A protein surface that mixes oily side chains with charged ones poses a double problem: a partner must cover the first kind closely while giving the second something in return for the water it displaces. The target here, a PRD domain-containing protein, offered such a surface to a helical minibinder of 90 residues.

Target sequence: MDLKETLYFRVSILEDNQVISQKVAAYTRQMIDMVLEQKPDVLQDRAEMFFTHLAMAGKRAEEGTEENPMDAAIFEAVKLEPVFEDAVKLRDEMLLYTDIQFPETERDFLSVHLCNLLSR

Starting binder: NEGEYIREAAKELLEAVKRFLRKLRRRLRRTTNPEEREFLEFLINTAQTAIEILEEFMRRGSNSVLLLRMVAEFFELILAVFFSFFRSQQ

Predicted starting complex, target first:
């Protein structure tokens, strides 16, 4: 399958160049499988952006570095997206599969990236 | 000198992503449209991901053509998404 193979290849590039750990790479691949099984109609370019972001968020979480928090007004706008409830549900499911400690800022950005992934 | 060529290409790509990030931030300061603000915050965060990968590339002294090509393709996706969004406003 071209999409899954493409996404796996991108994860392997990051892992082989030691940008992400083996643990983060394995988690990202597992999430590629789970997400594509649940949402087989996602657009390839959005999936490539999402899973690259997920891998780098995992790296930051392992290193204990955080992104700047999202503007509160912007996050309130995200909550009004039609797909927001589905995005949060999927985010929370994804987080159950790992003991990587994603800080709140990363969890918030994951919901934003999932809204982008799930929207048409 | 192959390593120097690859590192120079990585530096040029990093500067291109940083220039685009500055454009995104300027547009974010001007906009009053909540949908546009949300979209710009998403793209800024995504461009920062590209920058982080490139900075790690340079910090480790990588010569990986494949990693550099992946980041260039990732940046091209960011640009394509940007232009698609703003073209749809027309």
């Amino acid at each position: 399958m071209d999409l899954k193979e493409t996404l796996y290849f991108r994860v392997s590039i990051l892992e082989d160049n030691q940008v992400i750990s083996q643990k983060v790479a394995a988690y990202t691949r597992q999430m590629i499988d789970m997400v594509l099984e649940q949402k087989p109609d996602v657009l390839q370019d959005r999936a490539e952006m999402f899973f690259t972001h997920l891998a780098m968020a995992g790296k930051r979480a392992e290193e204990g570095t955080e992104e700047n928090p999202m503007d509160a007004a912007i996050f309130e706008a995200v909550k009004l997206e039609p797909v927001f409830e589905d995005a949060v549900k999927l985010r929370d499911e994804m987080l159950l599969y790992t003991d990587i400690q994603f800080p709140e800022t990363e969890r918030d950005f994951l919901s934003v990236h999932l809204c982008n992934l799930l929207s048409r | 000198n192959e390593g120097e060529y690859i590192r120079e290409a990585a530096k040029e790509l990093l500067e291109a992503v940083k220039r685009f990030l500055r454009k995104l931030r300027r547009r974010l300061r001007r906009t009053t449209n909540p949908e546009e603000r949300e979209f710009l915050e998403f793209l800024i965060n995504t461009a920062q991901t590209a920058i982080e990968i490139l900075e790690e590339f340079m910090r480790r002294g990588s010569n990986s053509v494949l990693l550099l090509r992946m980041v260039a393709e990732f940046f091209e996706l960011i640009l394509a998404v940007f232009f698609s969004f703003f073209r749809s406003q027309q």

Every structure and outcome below reflects a prediction model's view of the interface, and none was measured in a laboratory. Each mutant was made from the best design so far, called the parent.

At the start, the binder's second and third helices lay against the target. Binder F42, F74, L77 and V81 gathered around target M49, while binder L67 and M70 covered target I13. Binder E52 and E73 formed salt bridges, and N45 and S64 supplied hydrogen bonds.

E56K and L66F on the binder sent predicted binding far below the parent's. Binder E56, on the second helix, had grazed target Q18 and K59, and L66, on the third, had grazed target I13. The mutant could not be placed reliably on the target. Repulsion between lysines or crowding by the new ring might have been responsible.

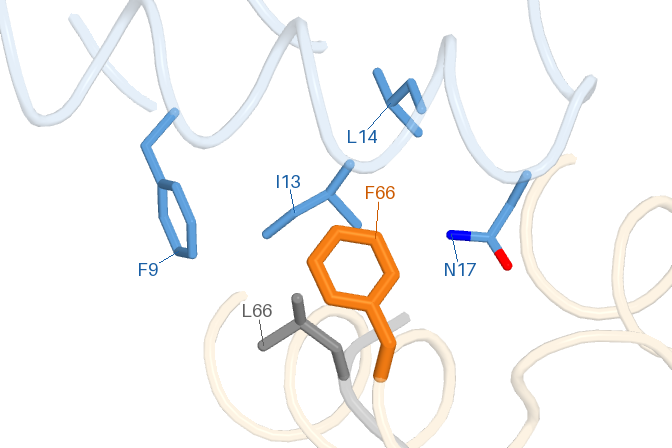
L66F, overlaid on the parent's pose near target F9, I13, L14 and N17, with the old side chain gray, the new one orange and target residues blue. Each close-up shows one of several predicted models, with close polar atoms joined by dashes; some don't hold up in repeat predictions, and the text doesn't count them.

Once F42V and F74M were in the sequence, expected affinity was much lower. Binder F42 had rested against target M49, V112, H113 and N116, and F74 against target M49 and T52. No dependable complex emerged, perhaps because methionine packs well against aromatic faces and both rings had gone.

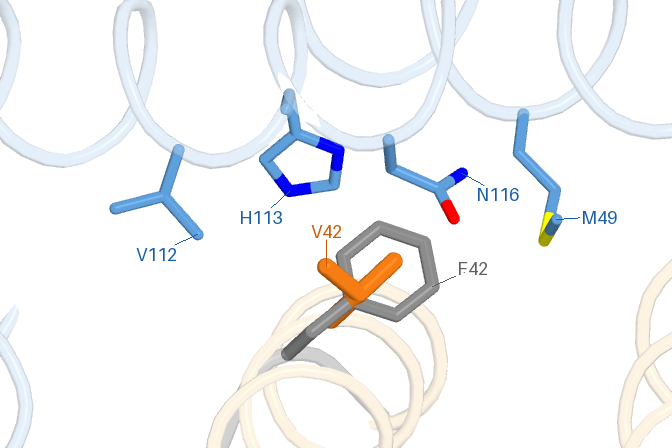
F42V beside target M49, V112, H113 and N116.

Benchmarked against the parent, the E56K and F74E mutant ranked far lower for predicted binding. Its position on the target was uncertain. A carboxylate in place of the ring beside target M49 would probably be costly to bury, although the lysine could also have contributed.

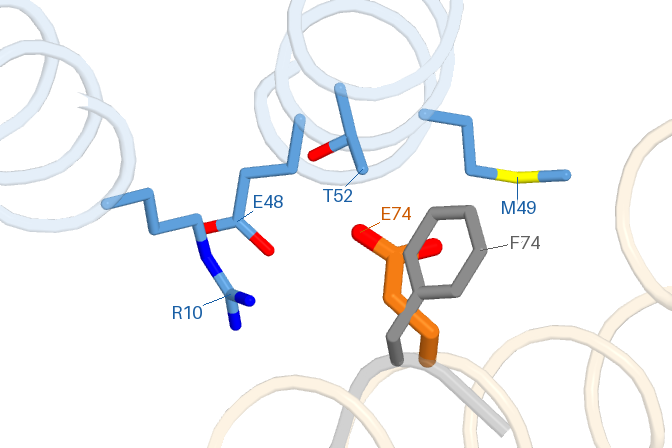
F74E, overlaid on the parent's pose near target R10, E48, M49 and T52.

With S62A and S64T made, the modelled interaction was severely undermined. In the loop between the binder's contacting helices, S62 had brushed target N17 and S64 had hydrogen-bonded to it. Even these modest changes left no convincing binding mode, so the loop may have needed a precise local geometry.

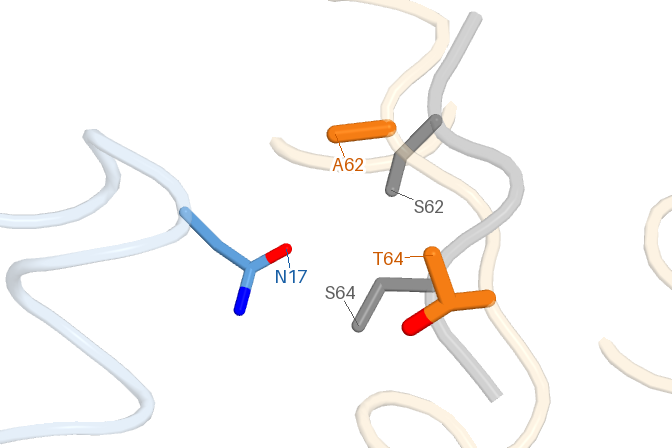
S62A and S64T, overlaid on the parent's pose near target N17.

Predicted binding by the E52W and L67T mutant trailed the parent's by a wide margin. Binder E52 had paired with target K59 and R60, and L67 had nestled against target I13, N17 and V19. The mutant found no settled orientation. A bulky indole among charges and a small polar group on an oily patch were both plausible causes.

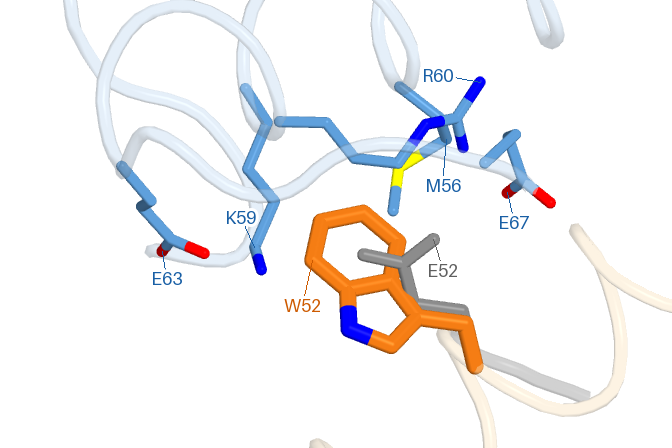
E52W, overlaid on the parent's pose near target M56, K59, R60, E63 and E67.

Q48K and L66A moved predicted binding up, and this mutant became the parent. Binder Q48, on the second helix, had scarcely reached target E67, whereas the long, positive lysine formed a salt bridge with it. Binder A66 sat against target I13 more closely than the leucine had, suggesting that a smaller side chain let the helix approach. Either substitution could have supplied the gain.

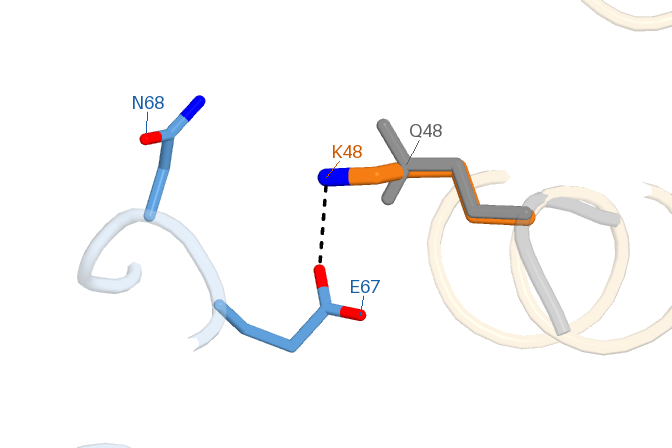
Q48K beside target E67 and N68.

With L67M and E73I in the sequence, expected affinity fell steeply. A flexible methionine replaced the branched leucine over target I13 and V19, and isoleucine could not keep binder E73's salt bridge with target R10. No trustworthy complex was available to show which mattered more.

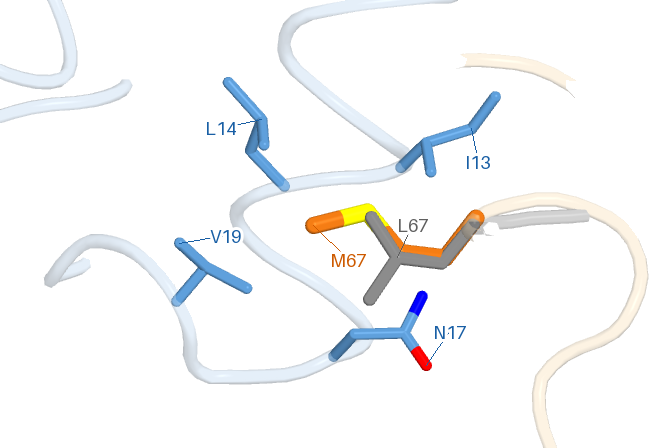
L67M, overlaid on the parent's pose near target I13, L14, N17 and V19.

Set against the parent, the E38N and E52Y mutant ranked far lower for predicted binding. On the second helix, N38 replaced a like-charge approach to target E81 with hydrogen bonds to that residue and the backbone of target A77. Binder Y52 lay against target M56, K59 and R60 and hydrogen-bonded to target E63, but the salt bridges were gone, and binder F42 lost target V112. The new hydrogen bonds apparently did not repay those losses or the tyrosine's bulk.

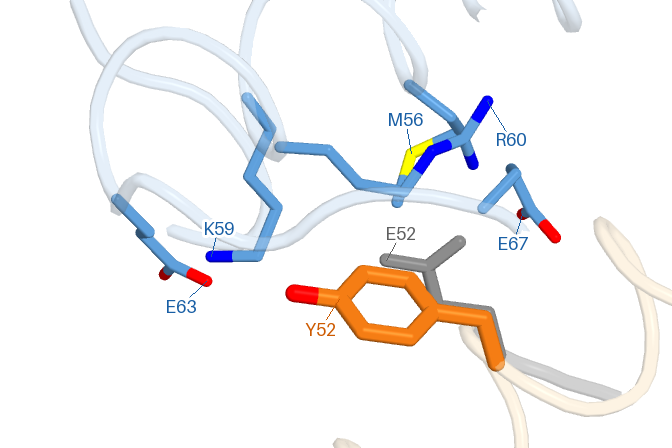
E52Y beside target M56, K59, R60, E63 and E67.

Once E56V and R60K were made, the modelled interaction was greatly strengthened, and both were carried forward. In the parent, binder E56 had touched target V19 and formed a salt bridge with target K59; valine kept only the contact with V19. Binder K60 still leaned on target Q18 but lacked the arginine's hydrogen bond. Since polar links were lost, the gain may have come from giving V19 a nonpolar neighbor, though the substitutions were not tested apart.

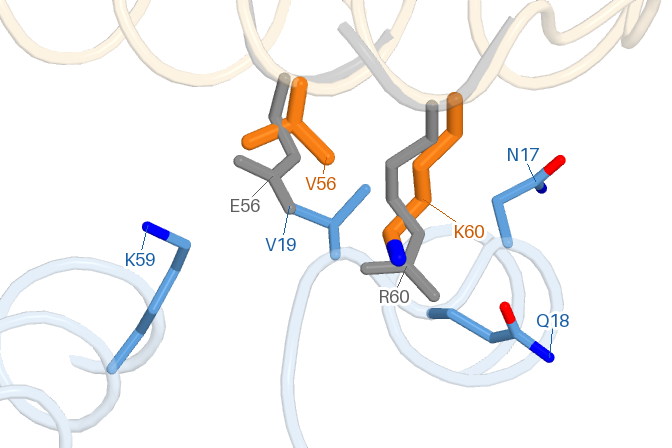
E56V and R60K beside target N17, Q18, V19 and K59.

Computed binding by the E73M and F74M mutant fell well short of the parent's. Binder M73 only skimmed target R10, where glutamate had made a salt bridge, and M74 kept target T52 but lost M49. Binder S62 gained a hydrogen bond to target N17 and binder M70 reached target T52, without making up the difference. A flexible chain seemed a poor replacement for the broad ring.

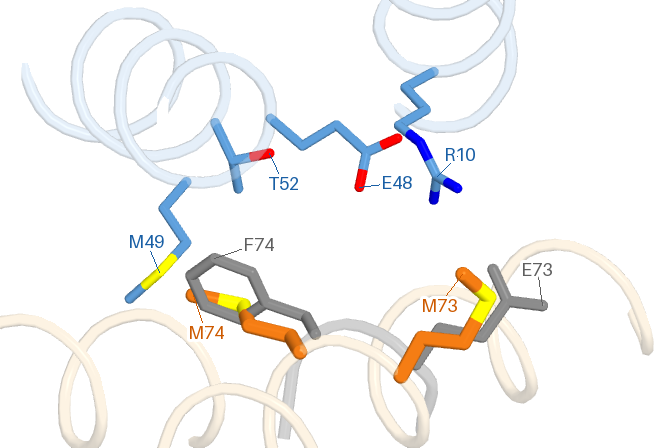
E73M and F74M beside target R10, E48, M49 and T52.

V56D and F74Y brought predicted binding sharply down. Binder D56 largely withdrew from target V19, while Y74 retained the ring's contacts with target M49 and T52. Binder E41 lost target F109, I53 lost target L14, and K60 traded packing on target Q18 for a hydrogen bond to its backbone. Both substitutions brought polar groups to oily neighbors, which may have unsettled the wider fit.

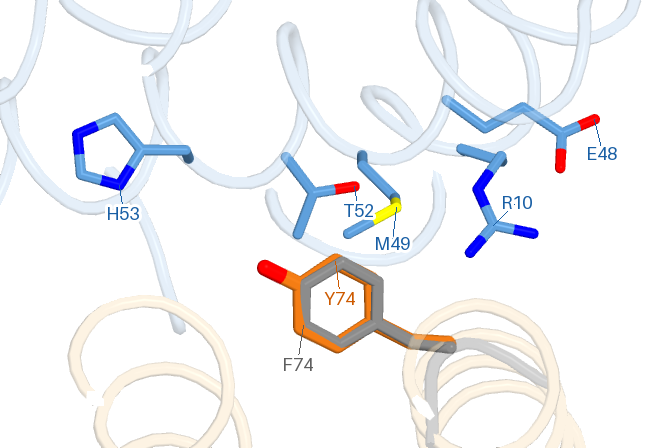
F74Y beside target R10, E48, M49, T52 and H53.

Once R37V and S62Y were present, expected affinity was far lower. Binder V37, on the second helix, met target I74 as the arginine had, but Y62 made no lasting contact where serine had brushed target N17. Binder A66 lost target I13, and target M49 exchanged binder L77 for T46. The tyrosine may have disturbed the loop and the helix after it, but the contacts did not clearly explain so large a drop.

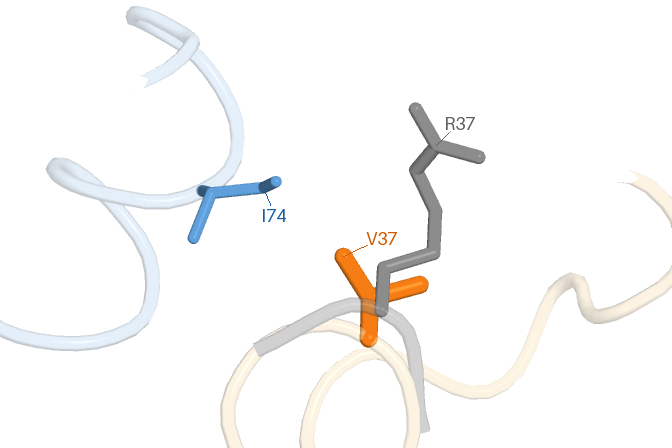
R37V beside target I74.

Benchmarked against the parent, the N45S and T49D mutant ranked higher for predicted binding and took its place. Midway along the second helix, binder N45 had hydrogen-bonded to target H53 and H113. The shorter serine kept the bond to H113 and packed against it and target F109. Binder D49 took over the bond to H53, retained threonine's contact with target M56 and added a salt bridge to target R60, albeit near the like charge of target E67. The pair appeared to divide the polar work more effectively. Elsewhere, binder T46 gained target M49 and I53 gained target V19, while F42 lost target V112 and E73 lost its bridge to target R10.

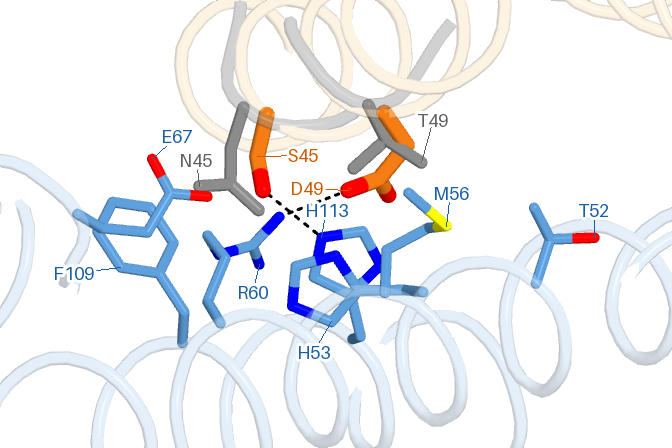
N45S and T49D among target T52, H53, M56, R60, E67, F109 and H113.

With E52A and K60S made, the modelled interaction was roughly preserved, and the parent was retained. Alanine gave up the salt bridges to target K59 and R60 and only grazed target M56, while serine let go of target Q18. Binder D49 may by then have satisfied target R60, or relief from the like charge of target E63 may have offset the loss. The earlier trouble at binder position 52 could thus have involved bulk as much as charge.

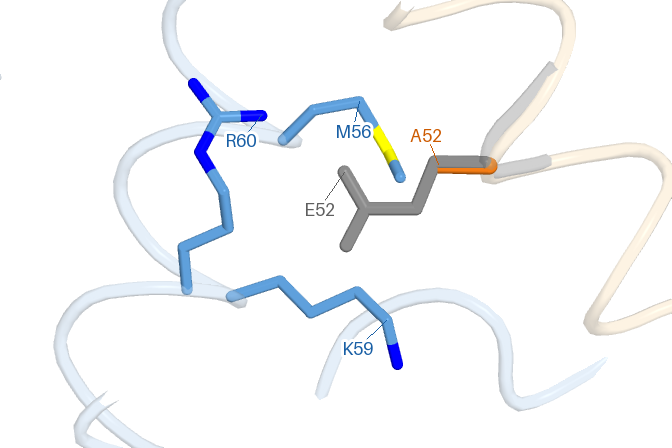
E52A beside target M56, K59 and R60.

Predicted binding by the E41Q and T46S mutant resembled that of the parent, which stayed in place. On the second helix, Q41 covered target M70, I74 and F109 just as glutamate had, suggesting that shape mattered more than charge. Binder S46 touched target M49 only lightly. Binder V81 also lost M49 and E38 shifted from target A77 toward E81, at little apparent net cost.

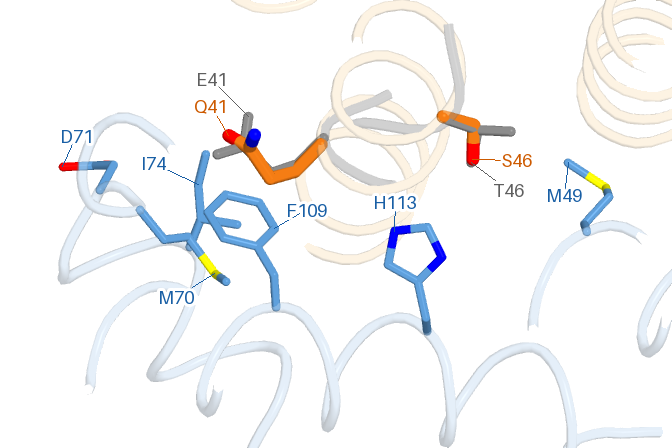
E41Q and T46S among target M49, M70, D71, I74, F109 and H113.

E38Q and S64L put predicted binding far below the parent's. Binder Q38 kept its packing on target A77 and V78, shed the like charge near target E81 and hydrogen-bonded to the backbone of A77; binder E73 also regained its bridge to target R10. Binder L64, however, could only rest against target N17, where serine had hydrogen-bonded. The loop substitution was the likelier cause, although neutralizing E38 had now twice accompanied a large loss.

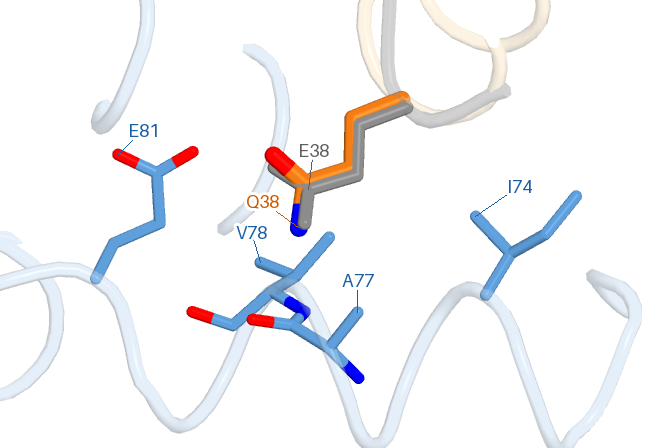
E38Q beside target I74, A77, V78 and E81.

Once L28I and A66W were in the sequence, expected affinity was lower. On the first helix, I28 made weaker contact with target I74 than leucine had. Binder W66 spread over target F9 and I13, where alanine had by then only grazed I13. The extra contact brought no net benefit, consistent with a preference for a small residue there, though the isoleucine might equally have been responsible.

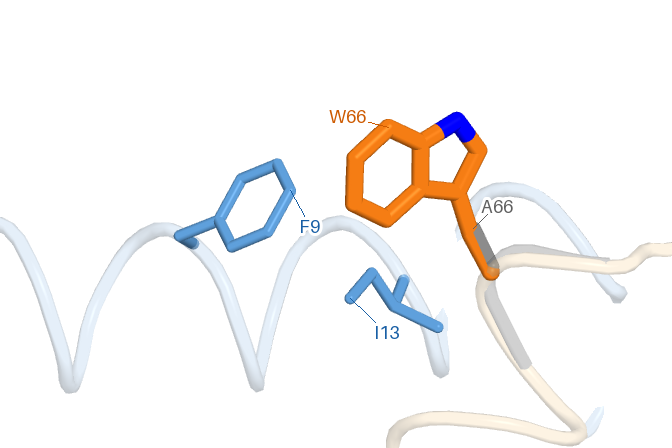
A66W beside target F9 and I13.

Compared with the parent, the L67F and F74N mutant ranked far lower for predicted binding. Binder F67 kept leucine's partners, target I13, N17 and V19, but the small, polar N74 lost target T52 and scarcely reached M49 or R10. Binder T46 and I53 also lost target M49 and V19, respectively, and small gains elsewhere did not compensate. Removal of the ring at position 74 offered the simplest explanation.

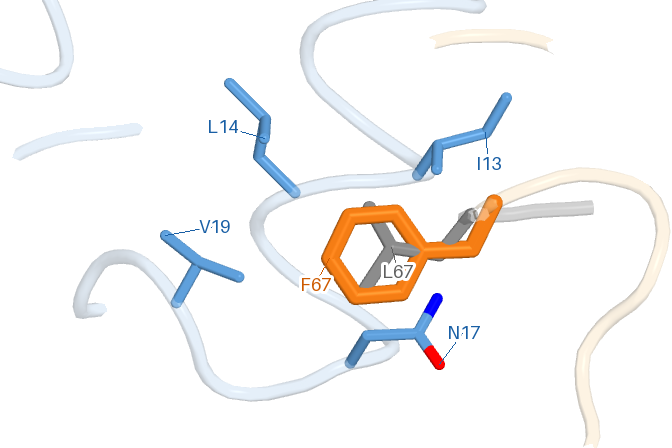
L67F beside target I13, L14, N17 and V19.

With R37L and L67I made, the modelled interaction remained about as strong, and the parent was kept. Binder L37 packed against target I74, suggesting that arginine had served there through its hydrocarbon stem. Binder I67 held target I13 and N17 but no longer reached V19, and E38 slid from target A77 toward E81. Both substituted positions evidently tolerated these branched aliphatic side chains.

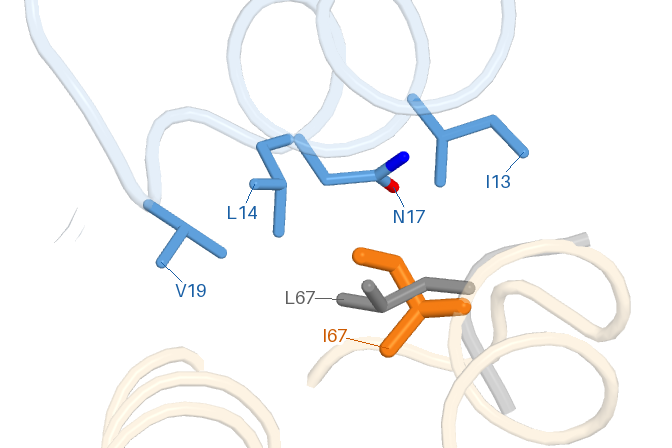
L67I beside target I13, L14, N17 and V19.

The best design overall carried N45S, Q48K, T49D, E56V, R60K and L66A. It had a confidently modelled interface and far better predicted binding than the starting binder.

Final binder: NEGEYIREAAKELLEAVKRFLRKLRRRLRRTTNPEEREFLEFLISTAKDAIEILEVFMRKGSNSVALLRMVAEFFELILAVFFSFFRSQQ

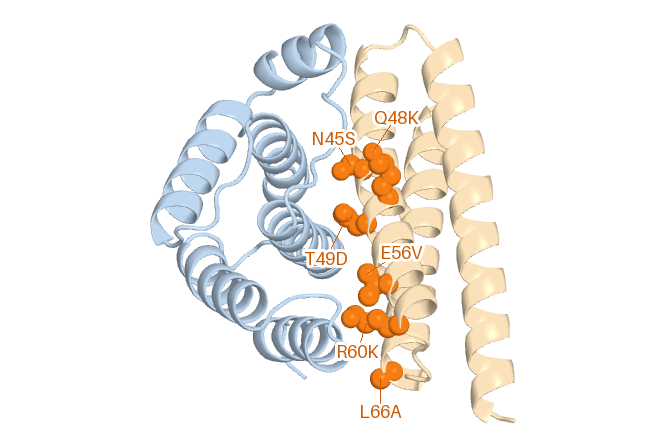
The final complex, with the target pale blue, the binder pale orange and side chains that differ from the start as orange spheres.

The predictions favored a nonpolar core around target M49, with phenylalanine at binder positions 42 and 74, supported by L77 and V81. Every mutant that replaced F74 fared far worse, although each carried another substitution. Over target I13, L14 and V19, they favored binder I53 and M70, leucine or isoleucine at 67, valine at 56 and a small residue at 66.

The favored polar groups had specific partners: binder S45 with target H113, D49 with target H53 and R60, K48 with target E67, and S64 with target N17. Binder positions 37, 41, 46 and 60 allowed some variation, and 52 accepted alanine once D49 was present. The predictions argued against large aromatics at binder positions 52 and 66, a charge at 56, and changes to the loop serines, and gave no support to neutralizing E38. Added contacts alone were a poor guide; the better-ranked designs kept the core rings and matched each new side chain to its neighbor in size and polarity.